# Design review: an antibody Fv against gacY

The target is gacY, a Rho GTPase-activating protein from Dictyostelium discoideum. Its site spans several helices and an adjoining loop, combining polar and basic surfaces with a hydrophobic patch.

Target sequence: APLEDVINRPDNPGEIPVLFEKGIAYLSRRGLQVEGLFRLSGANSQIKSLRQGFDQGEDVDLEDVEDVHTVAGLLKLYLRELPSPLFPFDLYSSFIEISKGEQTKPQKVESLKLLLSLLPPANKALSKHLFKFLGKVIENSSVNKMNSVNLSIVFAPNLLKDKEGNVMDAVADAQFVNQVVQLILDNINILF

Starting Fv: VH: QVQLVQSGAEVKKPGSSVKVSCKASGYIFSYYAMNWVRQAPGQGLEWIGYIYPSYGEANYNAKFQGRVTITVDKSTTTAYMELSSLRSEDTAVYFCARGPYYDTWSGPFDYWGQGTTVTVSS VL: DIQMTQSPSSLSASVGDRVTITCKASQQIQDYVAWYQQKPGKAPKFLIYAASSRQSGVPDRFSGSGSGTDFTLTISSLQPEDFATYFCQQYNRYPYTFGQGTKLEIK

Predicted structure:
Amino acid sequence: APLEDVINRPDNPGEIPVLFEKGIAYLSRRGLQVEGLFRLSGANSQIKSLRQGFDQGEDVDLEDVEDVHTVAGLLKLYLRELPSPLFPFDLYSSFIEISKGEQTKPQKVESLKLLLSLLPPANKALSKHLFKFLGKVIENSSVNKMNSVNLSIVFAPNLLKDKEGNVMDAVADAQFVNQVVQLILDNINILF
Amino acid sequence: QVQLVQSGAEVKKPGSSVKVSCKASGYIFSYYAMNWVRQAPGQGLEWIGYIYPSYGEANYNAKFQGRVTITVDKSTTTAYMELSSLRSEDTAVYFCARGPYYDTWSGPFDYWGQGTTVTVSS
Amino acid sequence: DIQMTQSPSSLSASVGDRVTITCKASQQIQDYVAWYQQKPGKAPKFLIYAASSRQSGVPDRFSGSGSGTDFTLTISSLQPEDFATYFCQQYNRYPYTFGQGTKLEIK
């Protein structure tokens, strides 16, 4: 379902999907010290079943999930399967042009500020919550081994998609997609 | 075009170690997991483990934990698998295999190296 | 660990025949199954992912089906180049595991 529709459901009281709210809460308590968070994988069938429960409006309880990587995978799967990506198709070229451009890093950060301000309200809210949490993951990278480079590789294909992308192959602009997401991850406090 | 080119055949004595290389080209090495799989003569395929080159940490099948080390050299886009304390049952063809881009999931494997035959005999 | 059991272990067939190979998982894995073709002395060739999705360049005579624990690879009209060993693989969870293989021989 589109992000706006999820936010407006009666069973979704907050400004972000309840799946994300519960997932971030779970990972904040149990995941920040776990090696390979967001890179290692849980059981794919369990991840898909949890996603389906949330999609059907069930009161899914993550407290019983023992495998941290299953909850991390749930968040990634949700982002990947949005009909319109968190950073919408309309802005894909603009994000890529920032990473391709010859501007200085401070100038690119200012351009990112502008682009992020153009996100629809639901996308802005989810982005803020996600990236503030990813900032906490980075702060713990000495233990969990997930720095901004590693997180950009893991998250970039789930955040920015070319409409014609193939899940098995790299997109033509993959390095630039990764670079712009890394730039966001390196500047969370300024951008959110 | 994606290519995975492995080092040549090895003959080893029991108790020794072998290190197999896998040179990758035609894609951005750091964006895909690199897996190692072996096949004993006349047998099926057995997954050994993988490494994600940008991360630099490997994950192993418990069967091989303690005997296998998987590493990468990003500057040469080469992956390595080293197996120690060799036994005759380690005789196999060893393959490197690339995992998918869009997910940090390892496997399924879309491109495979040509294989490296390792023979362990006294 | 998830065990993948293929049947039959070998099969004889003629060019033009329809062939079915099955793979059973020891536990529920939804559709996280891949299929590979391997010719003697060669590396496996990737055919099918997600139980039924063909990889680019794979002929449409190859089809996959199934969900849960029971999976099938079908070759609708055998060609001379299809005589090989076929493997299923689960990628639902680590360690990834393969079926023992099905050798498809010319009759």
């Amino acid at each position: 379902a589109p992000l706006e529709d999820v936010i407006n459901r009666p069973d979704n009281p907050g400004e972000i999907p309840v799946l994300f709210e519960k997932g971030i809460a779970y990972l904040s308590r149990r995941g920040l010290q776990v090696e390979g968070l967001f890179r290692l994988s849980g059981a794919n069938s369990q991840i898909k079943s949890l996603r389906q429960g949330f999609d059907q409006g069930e009161d899914v309880d993550l407290e019983d999930v023992e495998d941290v990587h299953t909850v991390a995978g749930l968040l990634k799967l949700y982002l990947r399967e949005l009909p319109s990506p968190l950073f919408p198709f309309d802005l894909y070229s603009s994000f890529i042009e920032i990473s391709k451009g010859e501007q200085t890093k401070p100038q690119k950060v200012e351009s990112l500020k502008l682009l992020l301000s153009l996100l629809p309200p639901a996308n802005k809210a989810l982005s803020k919550h996600l990236f503030k949490f990813l900032g906490k993951v980075i702060e713990n990278s000495s233990v969990n081994k997930m720095n901004s480079v590693n997180l950009s590789i893991v998250f970039a294909p789930n955040l920015l998609k070319d409409k014609e992308g193939n899940v098995m192959d790299a997109v033509a602009d993959a390095q630039f997609v990764n670079q712009v997401v890394q730039l966001i991850l390196d500047n969370i406090n300024i951008l959110f | 075009q994606v290519q995975l080119v492995q080092s040549g055949a090895e003959v080893k004595k029991p108790g020794s170690s072998v290190k197999v290389s896998c040179k990758a080209s035609g894609y951005i090495f750091s964006y895909y997991a690199m897996n190692w799989v072996r096949q004993a003569p006349g047998q099926g395929l057995e997954w050994i483990g993988y490494i994600y080159p940008s991360y630099g940490e490997a994950n192993y099948n418990a069967k091989f934990q303690g005997r296998v080390t998987i590493t990468v050299d990003k500057s040469t886009t080469t992956a390595y698998m080293e197996l120690s304390s060799l036994r005759s049952e380690d005789t196999a063809v060893y393959f490197c295999a690339r995992g998918p881009y869009y997910d940090t999931w390892s496997g399924p494997f879309d491109y495979w190296g040509q294989g490296t035959t390792v023979t362990v005999s006294s | 660990d998830i065990q993948m059991t293929q049947s039959p272990s070998s099969l004889s067939a003629s060019v033009g025949d329809r062939v079915t190979i099955t793979c059973k998982a020891s536990q529920q894995i939804q559709d996280y199954v891949a299929w590979y073709q391997q010719k003697p002395g060669k590396a496996p060739k990737f055919l099918i992912y997600a139980a039924s999705s063909r990889q680019s360049g794979v002929p449409d005579r190859f089809s996959g089906s199934g969900s849960g624990t029971d999976f099938t690879l079908t070759i609708s009209s055998l060609q001379p180049e299809d005589f090989a060993t076929y493997f299923c693989q689960q990628y639902n969870r680590y360690p990834y595991t393969f079926g023992q293989g099905t050798k498809l021989e010319i009759k």

Every structure and binding outcome here comes from prediction, and none is measured. Binder residues carry H: or L: for the heavy or light chain, and target residues have no prefix. Numbering is sequential along each chain.

At the start, the light chain covers A43, N44, S45 and K48. CDR-H3 reaches S41, K76, R80 and P157, while CDR-H2 lies against R39, N150 and I153. Each mutant is built on the current lead and compared with it.

## H:T104Y and L:Q30T

H:T104 in CDR-H3 has no stable partner, while L:Q30 in CDR-L1 rests on S45 and K48. With both swaps, the predicted complex stays about as strong as before, and neither is kept. The tyrosine meets I47, K76 and L77 and forms a backbone hydrogen bond with S41, but the threonine retains only S45. Gains and losses may cancel.

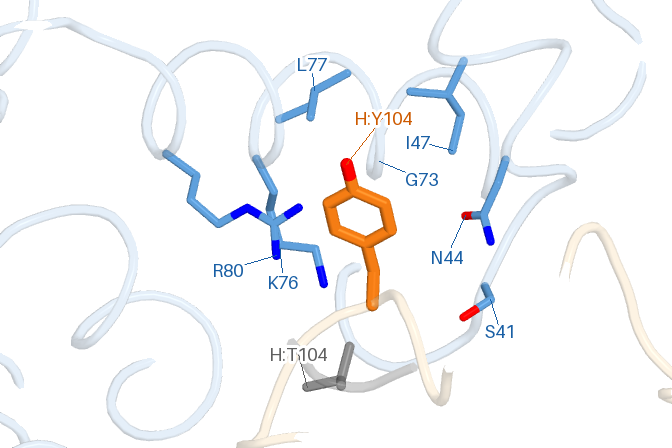
H:T104Y is shown with the old side chain gray, the new one orange, and target residues including S41, I47, K76 and L77 blue. The close-ups each come from a single predicted structure, whose polar contacts are dashed; a bond that most other predictions lack is treated as absent in the text.

## L:Q28D and L:Q30S

In CDR-L1, L:Q28 grazes S45, and L:Q30 contacts S45 and K48. This mutant is a stronger predicted binder and becomes the current lead. The aspartate still only grazes S45, and the serine sits against it. Added negative charge near K48 may help, though the contacts offer no clear explanation and neither swap is isolated.

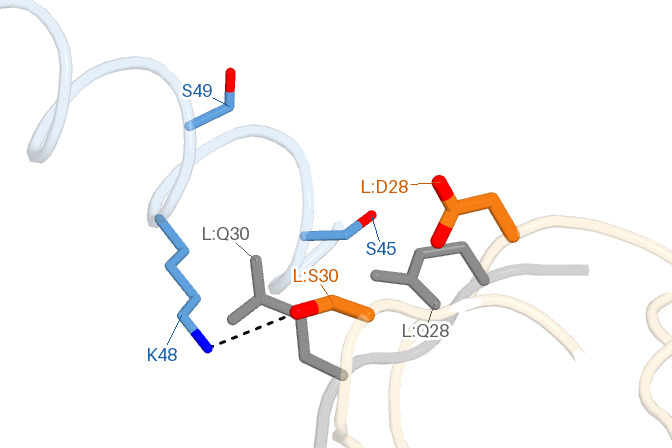
L:Q30S and L:Q28D appear with S45, K48 and S49.

## L:D28Q and L:Y32L

L:D28 sits at the fringe by S45, whereas L:Y32 lies across N44, S45 and K48. Calculations indicate that these swaps strongly disfavor complex formation, so the lead stands. No reliable binding arrangement emerges. Since the starting design accommodates L:Q28, losing the broad aromatic ring is the likelier cause, although it is not tested alone.

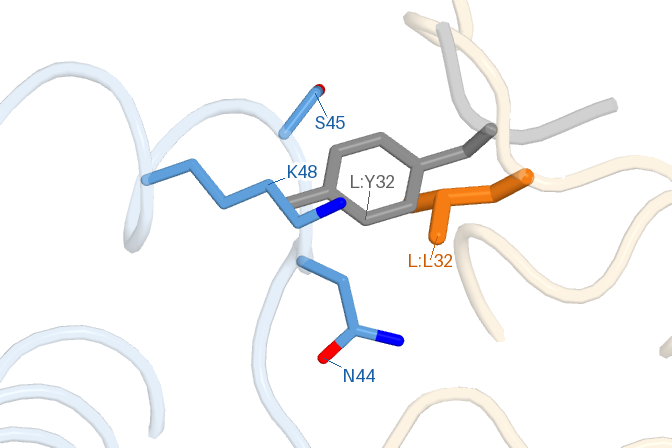
L:Y32L is drawn with N44, S45 and K48.

## L:N92S

L:N92 in CDR-L3 hydrogen-bonds backbone to backbone with N44, and also to the backbone and side chain of S45. Serine would seem to leave predicted affinity much lower, and it is dropped. The Fv cannot be placed with confidence. Serine is probably too short to sustain this polar network.

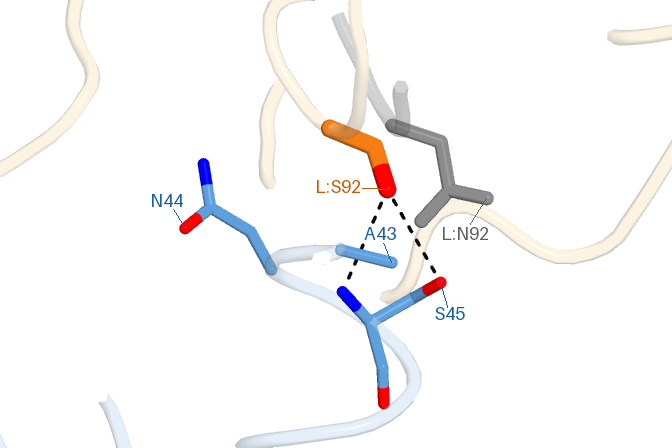
L:N92S is shown with A43, N44 and S45.

## L:N92E

The same asparagine, bonded to N44 and S45, now becomes glutamate. This binder is predicted to underperform the current lead and is set aside. The local hydrogen bonds survive, but L:R93 leaves A43 and H:Y102 trades P157 for R39. The longer side chain may preserve its bonds only by displacing other parts of the interface.

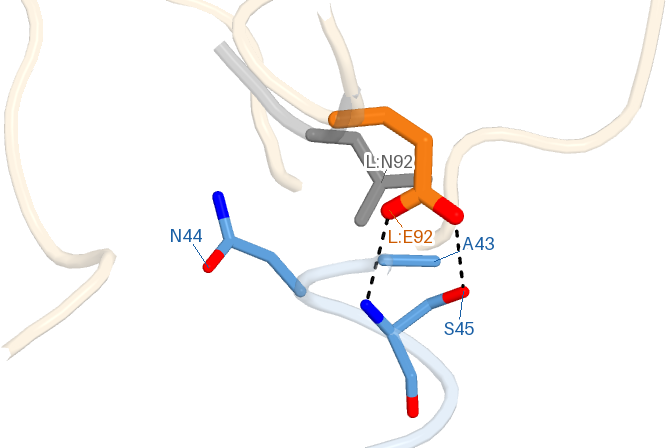
L:N92E appears beside A43, N44 and S45.

## H:Y55R

H:Y55 in CDR-H2 rests against R39, N150 and V154. Arginine appears to impair modelled binding, so tyrosine stays. The new residue contacts I153 instead, and the Fv shifts, bringing CDR-H1 onto V167 and M168 and breaking the salt bridge between H:E57 and R39. A positive charge is plausibly a poor match for a hydrophobic patch bordered by R39.

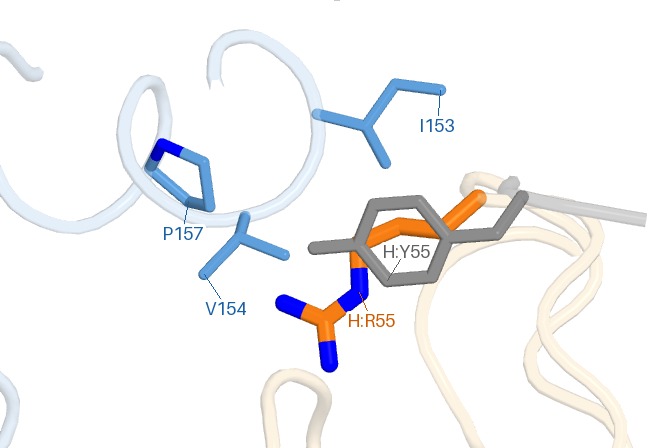
H:Y55R is shown with I153, V154 and P157, the old binder overlaid on the new pose.

## L:N92D

Aspartate replaces L:N92, the hydrogen-bonding partner of N44 and S45. Owing to this swap, the predicted complex strengthens, and the mutant becomes the current lead. Aspartate keeps the existing bonds and adds one to the backbone of N44, although H:Y31 loses P157. It shares glutamate's charge but asparagine's length, suggesting that a carboxylate helps here only at the appropriate reach.

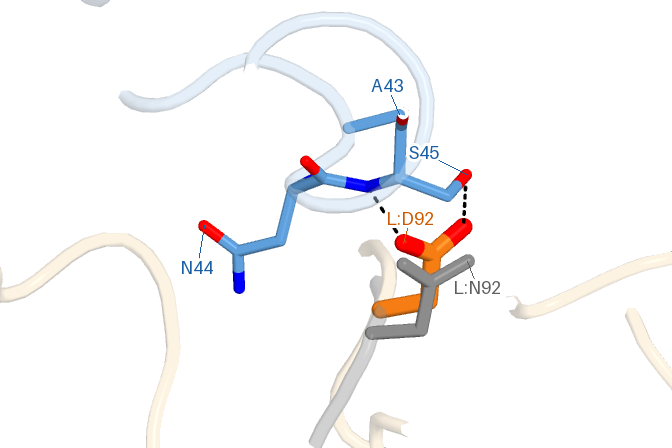
L:N92D is drawn beside A43, N44 and S45.

## H:S54F and H:D103W

H:S54 in CDR-H2 touches I153, and H:D103 in CDR-H3 forms a salt bridge with R80. This mutant is a weaker predicted binder than the current lead and is not kept. Phenylalanine reaches I153 and N178, while tryptophan meets P157 and K161 and holds R80 through a backbone hydrogen bond. The Fv moves, separating H:Y55 from R39 and L:Y32 from K48. Added bulk, lost charge or both could be responsible.

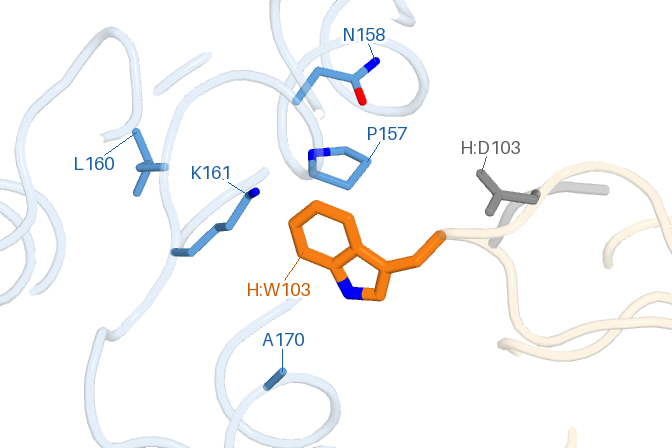
H:D103W is shown with P157, N158 and K161, the old binder overlaid on the new pose.

## H:T104W and L:D28T

H:T104 still lacks a consistent contact, and L:D28 only brushes S45. Calculations indicate that the pair is roughly neutral toward complex formation, leaving the lead unchanged. Tryptophan lies against G73, K76 and L77 with a backbone hydrogen bond to S41, and threonine remains peripheral. H:Y31 gains hydrogen bonds, but H:E57 loses its salt bridge to R39 and H:S106 its bond to N44. A large ring seems to fit here without clear net benefit.

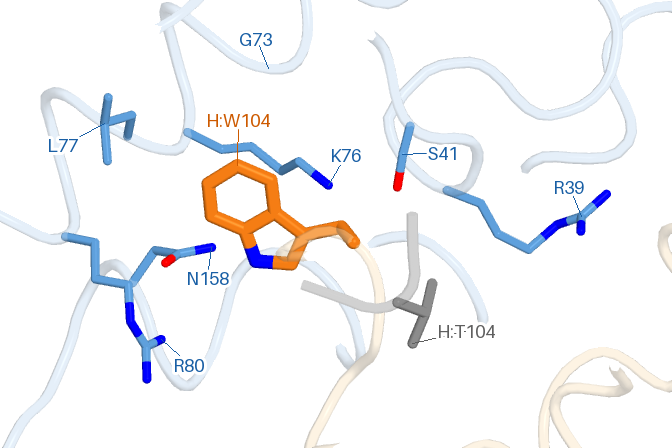
H:T104W appears with S41, G73, K76 and L77.

## H:S54V and L:D92L

H:S54 contacts I153, while L:D92 holds the polar network at N44 and S45. These swaps would seem to leave predicted affinity far lower, and both are discarded. There is no dependable pose to interpret. Leucine cannot form side-chain hydrogen bonds, which makes it the main suspect at such a sensitive position, but valine may contribute.

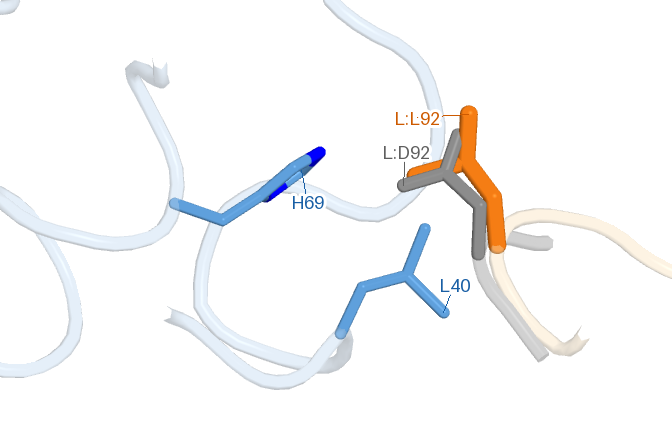
L:D92L is shown with target residues L40 and H69, the old binder overlaid on the new pose.

## H:S54I and H:Y55F

In the current lead, H:S54 touches I153 and H:Y55 rests on R39 and V154. The mutant is predicted to outbind that lead by a wide margin and replaces it. Isoleucine stays on I153, while phenylalanine spreads across R39, N150, I153 and V154. H:Y31 and H:Y101 pick up V171, and H:Y102 hydrogen-bonds to N178, although the H:E57 salt bridge is lost and L:Y32 leaves S45. Exchanging hydroxyl-bearing residues for nonpolar ones probably buries the hydrophobic patch more favorably, but the credit belongs to the pair.

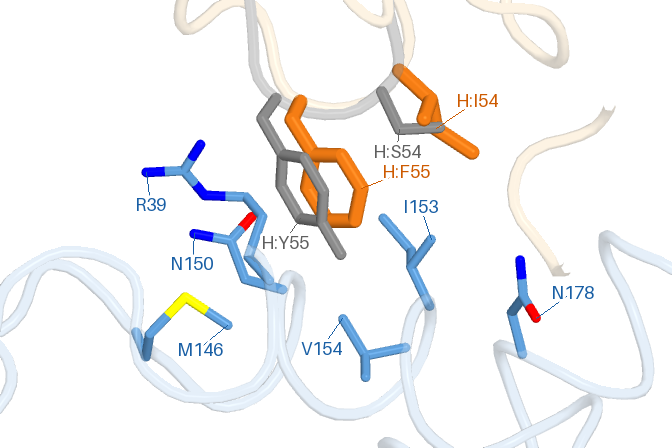
H:Y55F and H:S54I are drawn with R39, N150, I153 and V154.

## H:Y102M and L:R93I

H:Y102 in CDR-H3 covers I153 and P157 and hydrogen-bonds to N178. L:R93 in CDR-L3 touches A43 and hydrogen-bonds to S45. The swaps appear to impair computed binding and are not carried forward. Methionine keeps only I153, and isoleucine lies on G42 and A43. Both give up hydrogen bonds, which may outweigh the restored salt bridge between H:E57 and R39.

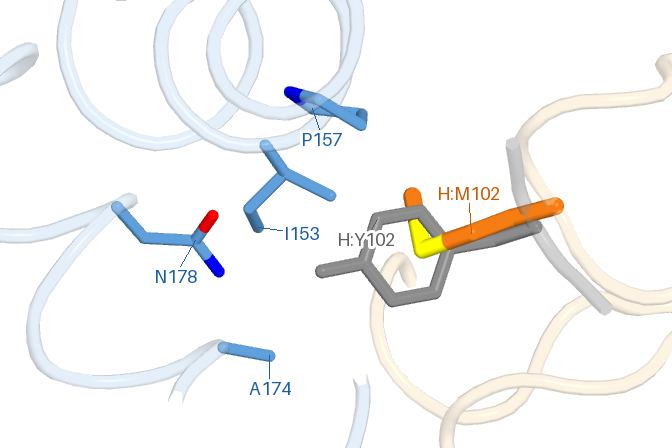
H:Y102M appears with I153, P157, A174 and N178.

## H:W105Y

H:W105 in CDR-H3 leans on R39 in the current lead. With tyrosine, the modelled complex holds about as well as before, so tryptophan remains. The smaller ring contacts L77 and R80, H:T104 reaches K76, and H:D103 trades its backbone hydrogen bond with R80 for packing. The loop apparently accommodates either aromatic residue.

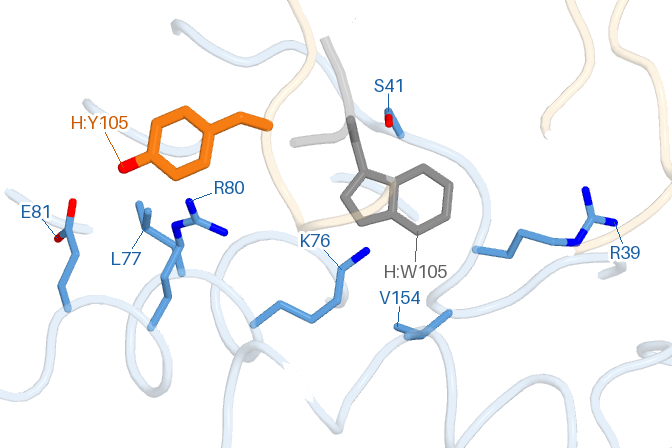
H:W105Y is shown with R39, K76, L77 and R80.

## H:I54L and H:T104D

H:I54 sits on I153, and H:T104 now hydrogen-bonds to R80. This mutant is a weaker binder in the predictions, and the lead is retained. Leucine keeps I153, but aspartate scarcely reaches R80 despite their opposite charges. H:Y101 loses V171, and H:Y102 loses P157 and N178. Either the altered branching or the new charge may unsettle CDR-H3, and new contacts at L40 and S41 seem not to compensate.

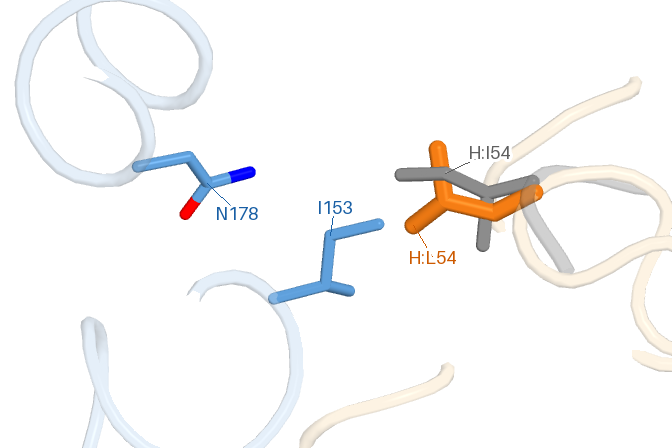
H:I54L is drawn beside I153 and N178.

## The lead with H:S54I, H:Y55F, L:Q28D, L:Q30S and L:N92D

The best design of the series carries these swaps. It is predicted to bind far better than the start, with a confidently modelled interface.

Final Fv: VH: QVQLVQSGAEVKKPGSSVKVSCKASGYIFSYYAMNWVRQAPGQGLEWIGYIYPIFGEANYNAKFQGRVTITVDKSTTTAYMELSSLRSEDTAVYFCARGPYYDTWSGPFDYWGQGTTVTVSS VL: DIQMTQSPSSLSASVGDRVTITCKASQDISDYVAWYQQKPGKAPKFLIYAASSRQSGVPDRFSGSGSGTDFTLTISSLQPEDFATYFCQQYDRYPYTFGQGTKLEIK

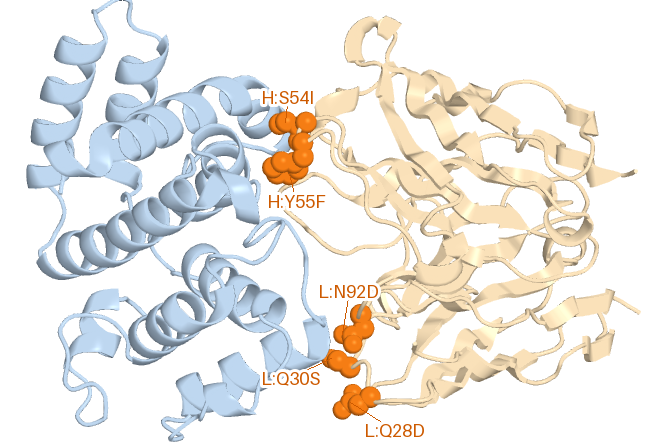
The whole final complex shows the target in pale blue, the binder in pale orange, and side chains that differ from the start as orange spheres.

## What gacY wants from a binder

The predictions favor nonpolar packing around I153 and V154, best supplied by H:I54 and H:F55 together. They also favor a short hydrogen-bond acceptor facing N44 and S45: L:D92 ranks above asparagine, glutamate falls below both, and serine fares much worse.

On the evidence of paired swaps, they support retaining aromatic L:Y32 and H:Y102, acidic H:D103 and hydrogen-bonding L:R93. Near K48 they favor L:D28 with L:S30, alongside the unvaried L:D31 salt bridge. H:T104 and H:W105 appear to tolerate aromatic replacements, but extra contacts there bring no evident gain.

The predictions argue against arginine in place of H:F55, bulky rings replacing H:I54 and H:D103 together, and the combination of H:I54L with H:T104D. Mutants that put aliphatic side chains in place of L:Y32, L:D92 or L:R93 all rank lower, so the favored binder stays polar toward N44 and S45 and hydrophobic toward I153 and V154.